Editing a minibinder against a Bacteroidota acyl-CoA thioester hydrolase

A methionine stands out at this site on a Bacteroidota acyl-CoA thioester hydrolase. It shares a helix with two glycines and several charged residues, next to a strand and its adjoining loops.

Target sequence: MKQKTLQLSFLAQTTDVNYRGTVHGGKVMKWIDEAGYALAAQYTGKYCVTKFVDDIEFKKPISIGDLVTVTATVLRLGSTSIRMHVSVASENLVEAERKDNCACDIVFVALDESGQKIPITD

Starting minibinder, 94 residues: GEKREIELTLKDGEKVVATVERDENGDLFVIAELEDFEVALFVKKFNINAYVFDPGGKIIKYRVEKGFSVENWEEFLKEIIEEAKEYLKELKNQ

Computed backbone of the complex, before any changes:
Amino acid sequence: MKQKTLQLSFLAQTTDVNYRGTVHGGKVMKWIDEAGYALAAQYTGKYCVTKFVDDIEFKKPISIGDLVTVTATVLRLGSTSIRMHVSVASENLVEAERKDNCACDIVFVALDESGQKIPITD
Amino acid sequence: GEKREIELTLKDGEKVVATVERDENGDLFVIAELEDFEVALFVKKFNINAYVFDPGGKIIKYRVEKGFSVENWEEFLKEIIEEAKEYLKELKNQ
Repeated sequence: MKQKTLQLSFLAQTTDVNYRGTVHGGKVMKWIDEAGYALAAQYTGKYCVTKFVDDIEFKKPISIGDLVTVTATVLRLGSTSIRMHVSVASENLVEAERKDNCACDIVFVALDESGQKIPITD
Repeated sequence: GEKREIELTLKDGEKVVATVERDENGDLFVIAELEDFEVALFVKKFNINAYVFDPGGKIIKYRVEKGFSVENWEEFLKEIIEEAKEYLKELKNQ
């Protein structure tokens, strides 16, 4: 059975933040890309690369010590591509305050060893 | 991942330090933090994505290189930084 959703959770650490104490936007995108890649690879069984990022929305910053949850969900399948929605939420565990931090749609493409697009199905 | 720092010299002579992290697939994650913006690069075998953020973490610009001949990611990073500086300069003049 192929999984259409993947979720990762972890604590935001001091190494993730800028000197102002909020998580780098680039780090959040790294988490998004990693979750999306993991789901794409798991779903297709193939090496996938990011082709396109769409509808990027950054709403709220993430703080040190927040529990971060990244959720990727399959939206559409193409012949060589897989489109998914990825959302990032955080929770301050002491105050039990939850935030929806950002979301985007991301498209991965399956490639062979020579860099040519291949079908996501055998 | 393995982390290291590199120094880039921009066209005007300005020095910028970027952190480079390599993962188990050989892919690179690069962050260059400047005073008014941050650039993040995702360098993969056939593809490179660039994101530009303001200091609050909001996206200013997004660009994807098509996945051909991405051998000079450092030069690509410089181009993105220069473009971001130009873009922000234009916004402040409005």

All structures and binding changes here come from a computational model, and none has been observed experimentally. Each design is made from, and compared with, the best so far, called the incumbent. Target residues are marked as such, and all others belong to the binder.

1. Asp27→Asn/Lys45→Thr changes a strand residue grazing target Tyr47 and a loop lysine hydrogen-bonded to the backbone of target Glu113. The pair is predicted to be neutral, so the start remains the incumbent. That bond disappears while Phe46 gains contact with target Tyr47, suggesting the bond is dispensable or compensated.

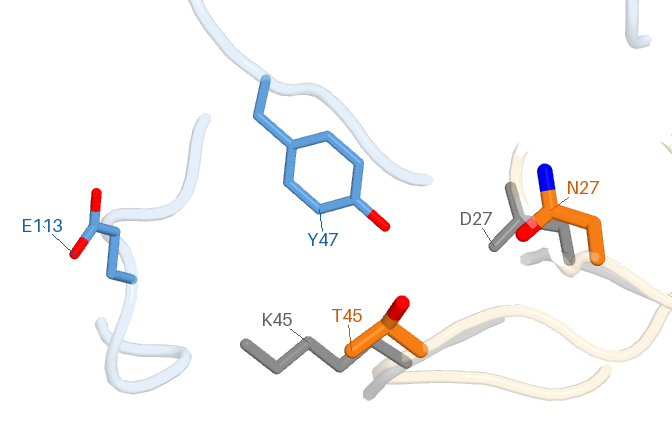
Lys45→Thr/Asp27→Asn, with old side chains in gray, new ones in orange, and target Tyr47 and Glu113 in blue. Only one of the repeated predictions is pictured each time, with dashes for its possible hydrogen bonds; only those that persist from model to model count as bonds in the text.

2. Glu21→Arg/Lys44→Leu/Lys45→His replaces the salt-bridge partners of target Lys30 and Asp33, plus the lysine reaching target Glu113. The calculation strongly disfavors it. The binder cannot be placed reliably, plausibly because one charge pair is gone and the other has turned repulsive.

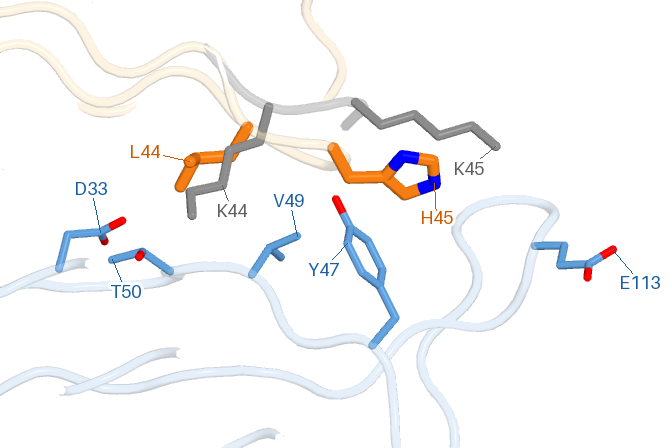
Lys44→Leu/Lys45→His, laid onto the earlier design's pose, near target Asp33, Tyr47 and Glu113.

3. Glu33→Thr/Phe42→Gly/Tyr62→Leu alters three strands. Glu33 skims target Asn18 and His24, Phe42 covers target Met29, Lys30 and Asp33, and Tyr62 bonds to the backbone of target Val53. The set is predicted to be deleterious. Its pose is uncertain, though glycine would presumably leave a hollow against the helix.

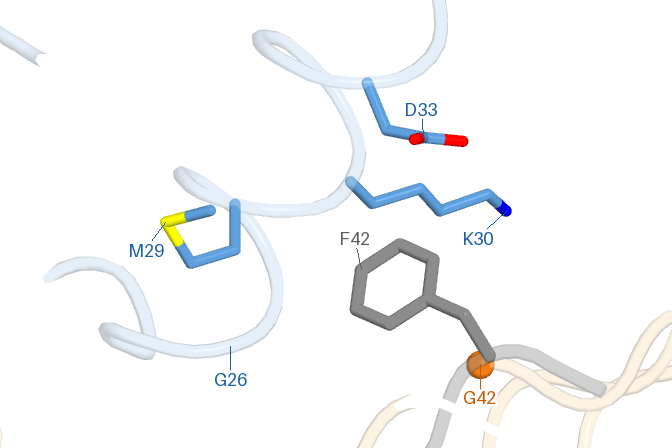
Phe42→Gly opposite target Met29, Lys30 and Asp33.

4. Phe29→Met/Phe46→Tyr/Tyr51→Glu changes rings resting, respectively, on target Gly26, Lys27 and Lys30, on the target's Leu111 loop, and on target Met29. The modelled interaction gets much weaker. No dependable pose emerges, but burying a carboxylate beside methionine is one likely cost.

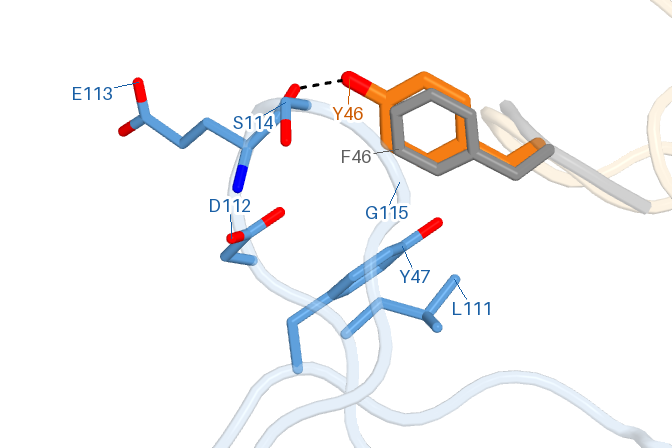
Phe46→Tyr beside target Tyr47, Leu111, Ser114 and Gly115.

5. Glu38→Met/Phe46→Met/Ile59→Leu revisits Phe46, along with a strand glutamate hydrogen-bonded to target His24 and Gly26 and a loop isoleucine against target Ile56 and Phe58. This is predicted to be harmless, and the incumbent stays. The binder shifts: Met38 merely touches target Gly26, Glu33 takes over bonding to target His24, and Met46 and Leu59 make backbone bonds to target Tyr47 and Ile56. These gains may offset the losses.

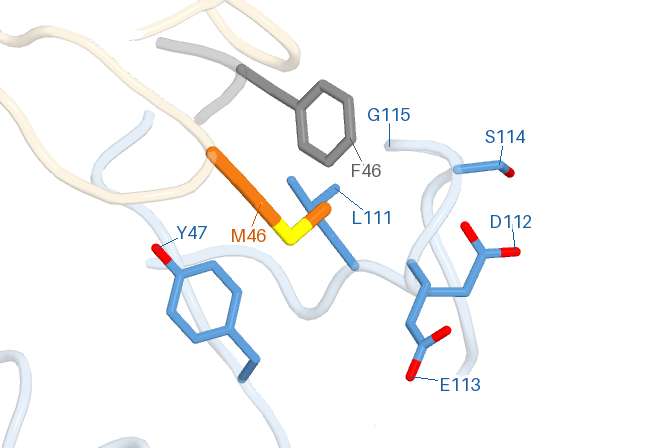
Phe46→Met with target Tyr47, Leu111 and Glu113.

6. Glu38→Lys/Phe42→Leu/Asn47→Leu replaces that glutamate, the ring over the target helix, and a strand asparagine bonded to the backbone of target Thr50. The combination is predicted to be harmful. With no trustworthy pose, lost hydrogen bonds are only a tentative explanation.

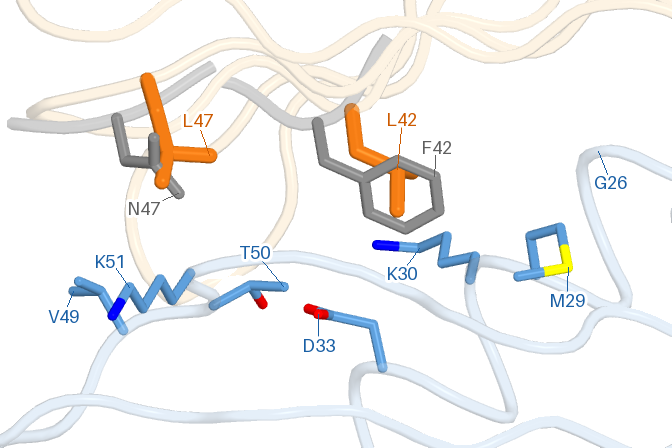
Phe42→Leu/Asn47→Leu near target Met29, Lys30, Asp33 and Thr50.

7. Glu38→Leu/Phe42→Arg/Tyr51→Leu changes the partner of target His24 and both rings on target Met29. The calculation heavily disfavors the result. The binder finds no clear placement, perhaps because it loses polar anchoring and aromatic cover together.

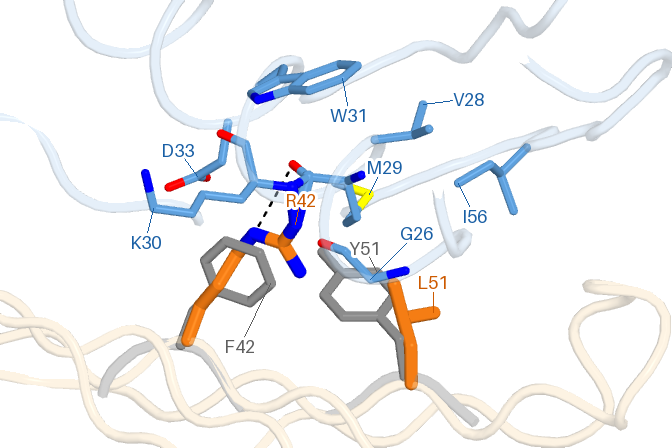
Phe42→Arg/Tyr51→Leu around target Met29, Lys30 and Asp33.

8. Phe29→Gln/Phe42→Arg/Tyr51→Met exchanges rings lining the helix from target Gly26 to Asp33. The modelled interaction gets weaker. The geometry is again unresolved, but polar replacements probably suit this closely covered surface poorly.

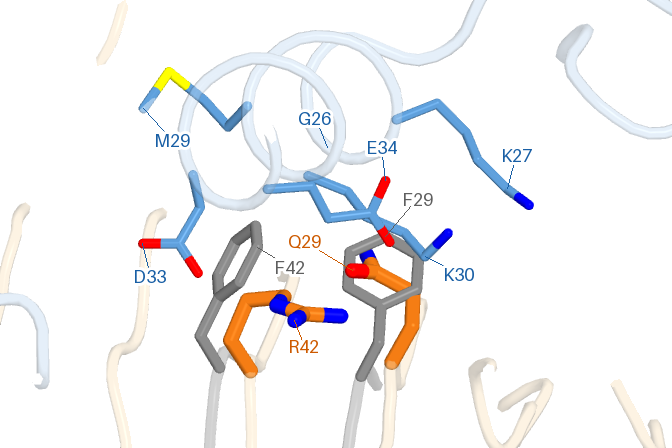
Phe42→Arg/Phe29→Gln facing target Gly26, Lys27, Lys30 and Asp33.

9. Phe42→Leu/Tyr51→Trp shrinks one neighbor of target Met29 and enlarges the other. The predicted effect is neutral, and neither edit is kept. Leu42 still meets target Lys30 and Asp33 while Trp51 covers target Met29, so this patch seems to accept different hydrophobic shapes.

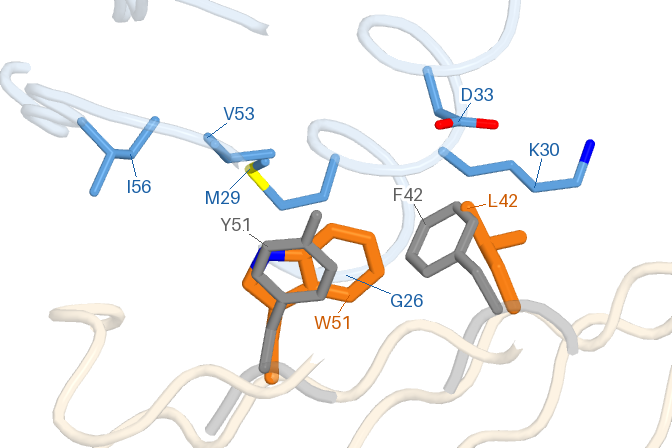
Leucine and tryptophan from Phe42→Leu/Tyr51→Trp, with target Met29, Lys30 and Asp33.

10. Lys44→Tyr/Tyr51→Phe/Val64→Ile involves the salt bridge to target Asp33, a ring on target Met29 and a faint contact with target Lys51. These edits are predicted to be harmless, leaving the incumbent unchanged. Tyr44 hydrogen-bonds to target Asp33, Phe51 keeps its predecessor's contact, and Ile64 reaches target Phe52. An uncharged donor can apparently stand in for the lysine here.

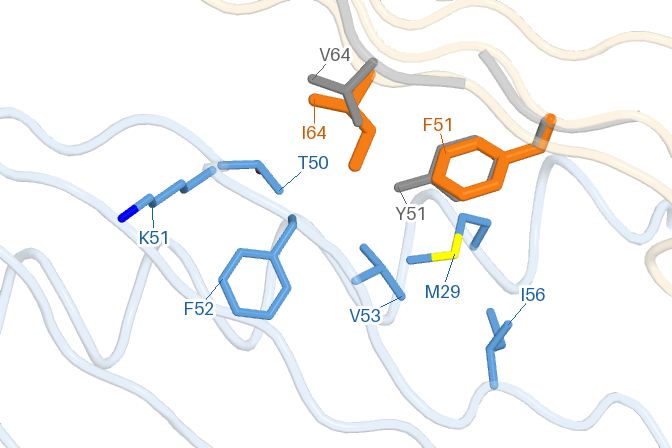
Tyr51→Phe/Val64→Ile near target Met29, Lys51 and Phe52.

11. Phe42→Met/Gly57→Asn swaps the ring over target Met29, Lys30 and Asp33 and a loop glycine brushing target Phe58. The pair is predicted to be beneficial and becomes the incumbent. Met42 retains those helix contacts, while Asn57 lies against target Phe58 and bonds to the backbone of target Val23. Methionine's flexibility, the added loop contacts, or both could be responsible.

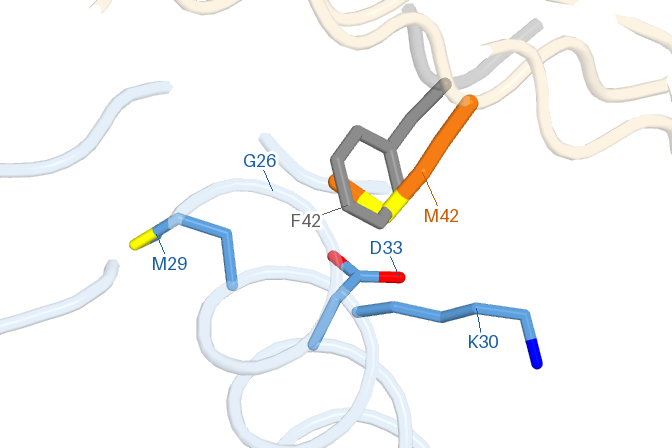
Phe42→Met against target Gly26, Met29, Lys30 and Asp33.

12. Lys3→Arg/Asp23→Glu/Asn47→Gln lengthens three strand side chains. Lys3 grazes target Thr15, Asp23 has no lasting partner, and Asn47 bonds to target Thr50. The calculation favors this design, making it the incumbent. Arg3 bonds to the backbone of target Thr15, Glu23 forms a salt bridge with target Lys30 despite nearby target Glu34, and Gln47 keeps its bond while touching target Val49. Extra reach is a plausible common benefit.

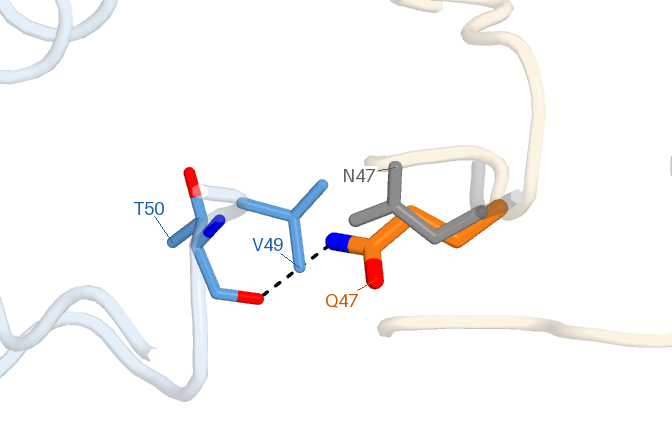
Asn47→Gln beside target Val49 and Thr50.

13. Ile59→Leu/Tyr62→Arg/Trp73→Leu changes the contact with target Ile56 and Phe58, the tyrosine on target Phe52 and Val53, and a helix residue off the interface. The modelled interaction gets stronger, and all three carry forward. Leu59 pairs backbone to backbone with target Ile56, while Arg62 keeps the bond to target Val53 and adds a salt bridge to target Asp55. These gains may outweigh the bonds Asn57 loses to target Val23 and Gly25.

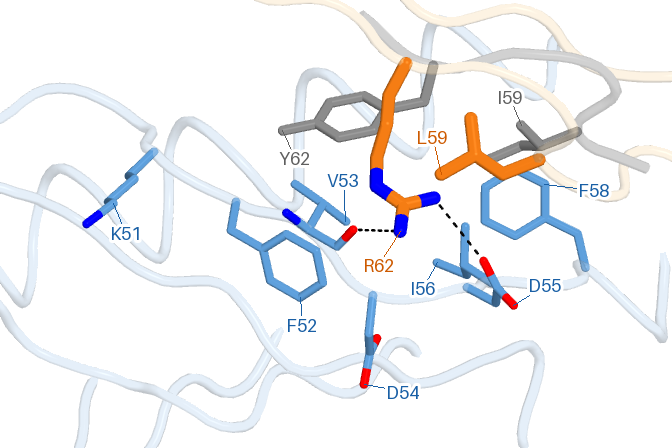
Tyr62→Arg/Ile59→Leu along target Val53, Asp55, Ile56 and Phe58.

14. Met42→Arg/Leu59→Met replaces the methionine on the target helix and the leucine paired with target Ile56. It is predicted to be strongly deleterious. Met59 preserves the earlier contacts, so suspicion falls on Arg42, which bridges to target Asp33 but crowds the positive target Lys30. Repulsion and charge burial probably cost more than the bridge returns.

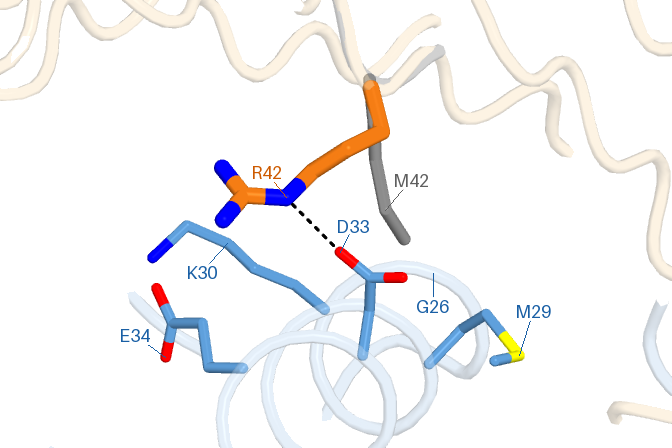
Met42→Arg among target Met29, Lys30, Asp33 and Glu34.

15. Glu65→Lys/Leu88→Phe edits a strand and a helix position, neither in sustained contact with the target. The pair is predicted to be helpful and joins the incumbent. Both remain off the interface, although Lys45 now meets target Tyr47 and Arg62 moves its backbone bonding from target Val53 to target Thr50 and Lys51. The contacts do not clearly explain the gain.

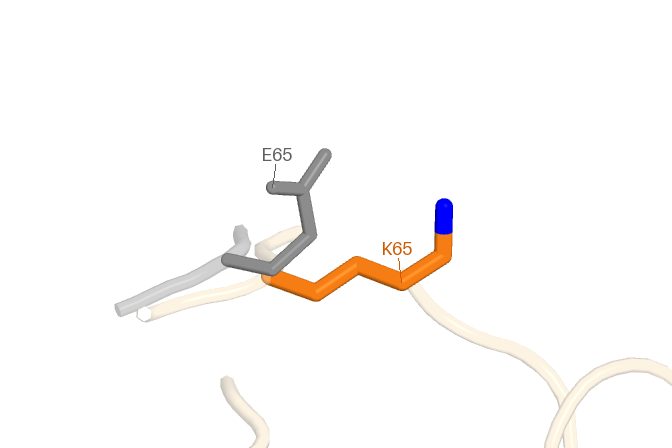
Glu65→Lys, with no target residue close enough to draw.

16. Asn57→Asp/Leu59→Arg alters the loop where Asn57 currently bonds to target Gly25 and touches target Phe58, and Leu59 pairs with target Ile56. The calculation disfavors it. Asp57 disengages and Arg59 only skims the surface. Aspartate's side chain cannot donate a hydrogen bond as asparagine's does, and arginine may fit the nonpolar patch poorly.

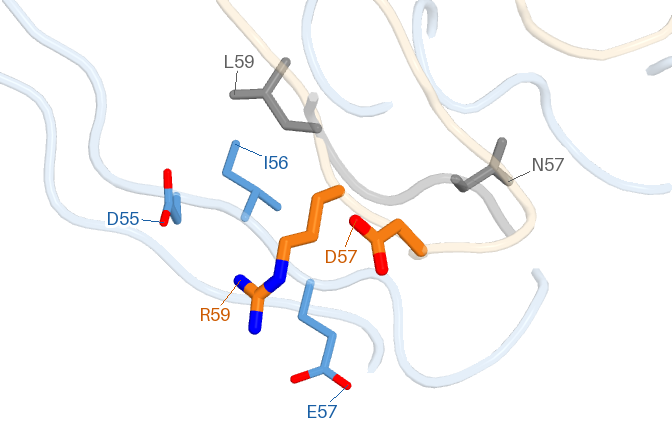
Asn57→Asp/Leu59→Arg, with the old binder laid onto the new pose, near target Asp55, Ile56 and Glu57.

17. Glu38→Thr/Phe53→Ile replaces the glutamate bonded to target His24 and Gly26 and a strand ring spanning target Gly25, Gly26, Met29 and Phe58. The modelled interaction gets far weaker. Thr38 loses its hold, and Ile53 retains only target Gly25 and Phe58. Both branched replacements are probably too short, though their effects cannot be separated.

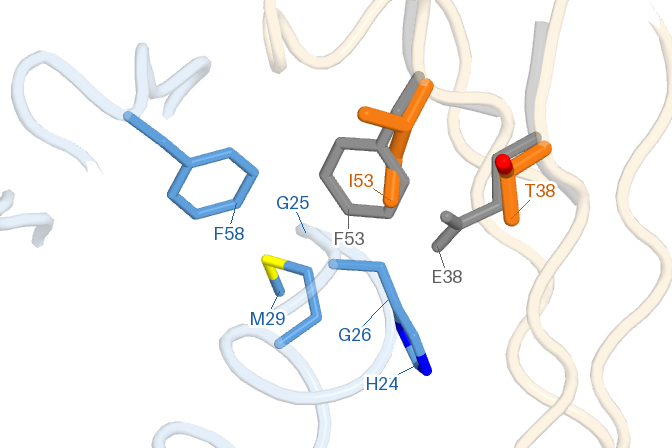
Phe53→Ile/Glu38→Thr near target His24, Gly25, Gly26, Met29 and Phe58.

The overall best is design 15, which also carries the edits of designs 11, 12 and 13. The calculation favors it by a wide margin over the start and predicts its interface with confidence.

Final sequence: GERREIELTLKDGEKVVATVEREENGDLFVIAELEDFEVALMVKKFQINAYVFDPGNKLIKRRVKKGFSVENLEEFLKEIIEEAKEYFKELKNQ

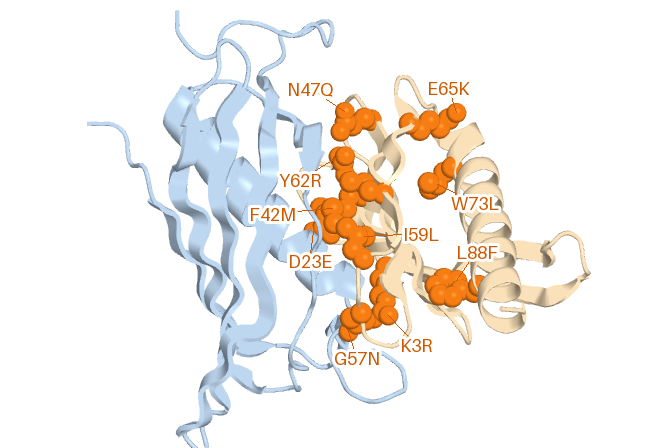
The final complex, with the target pale blue, the binder pale orange and side chains that differ from the start as orange spheres.

Because edits always come in groups, preferences at single positions are inferences. The predictions favor hydrophobic cover over the helix around target Gly26 and Met29, supplied by Phe29, Met42, Tyr51 and Phe53. Position 42 also tolerates phenylalanine or, alongside Trp51, leucine, and position 51 accepts other aromatics. Phe46 covers the neighboring target Tyr47 and Leu111.

Around that core, the predictions favor polar side chains with enough reach: Glu21 and Glu23 for target Lys27 and Lys30, Glu38 for target His24, a donor at 44 for target Asp33, and Gln47 and Arg62 for the target strand's backbone. Asn57 and Leu59 hold the loop against target Phe58 and Ile56. The calculation disfavors combinations that put arginine or glycine at 42, remove the rings at 29, 51 or 53, charge positions 57 and 59, or strip polar anchors without replacing them.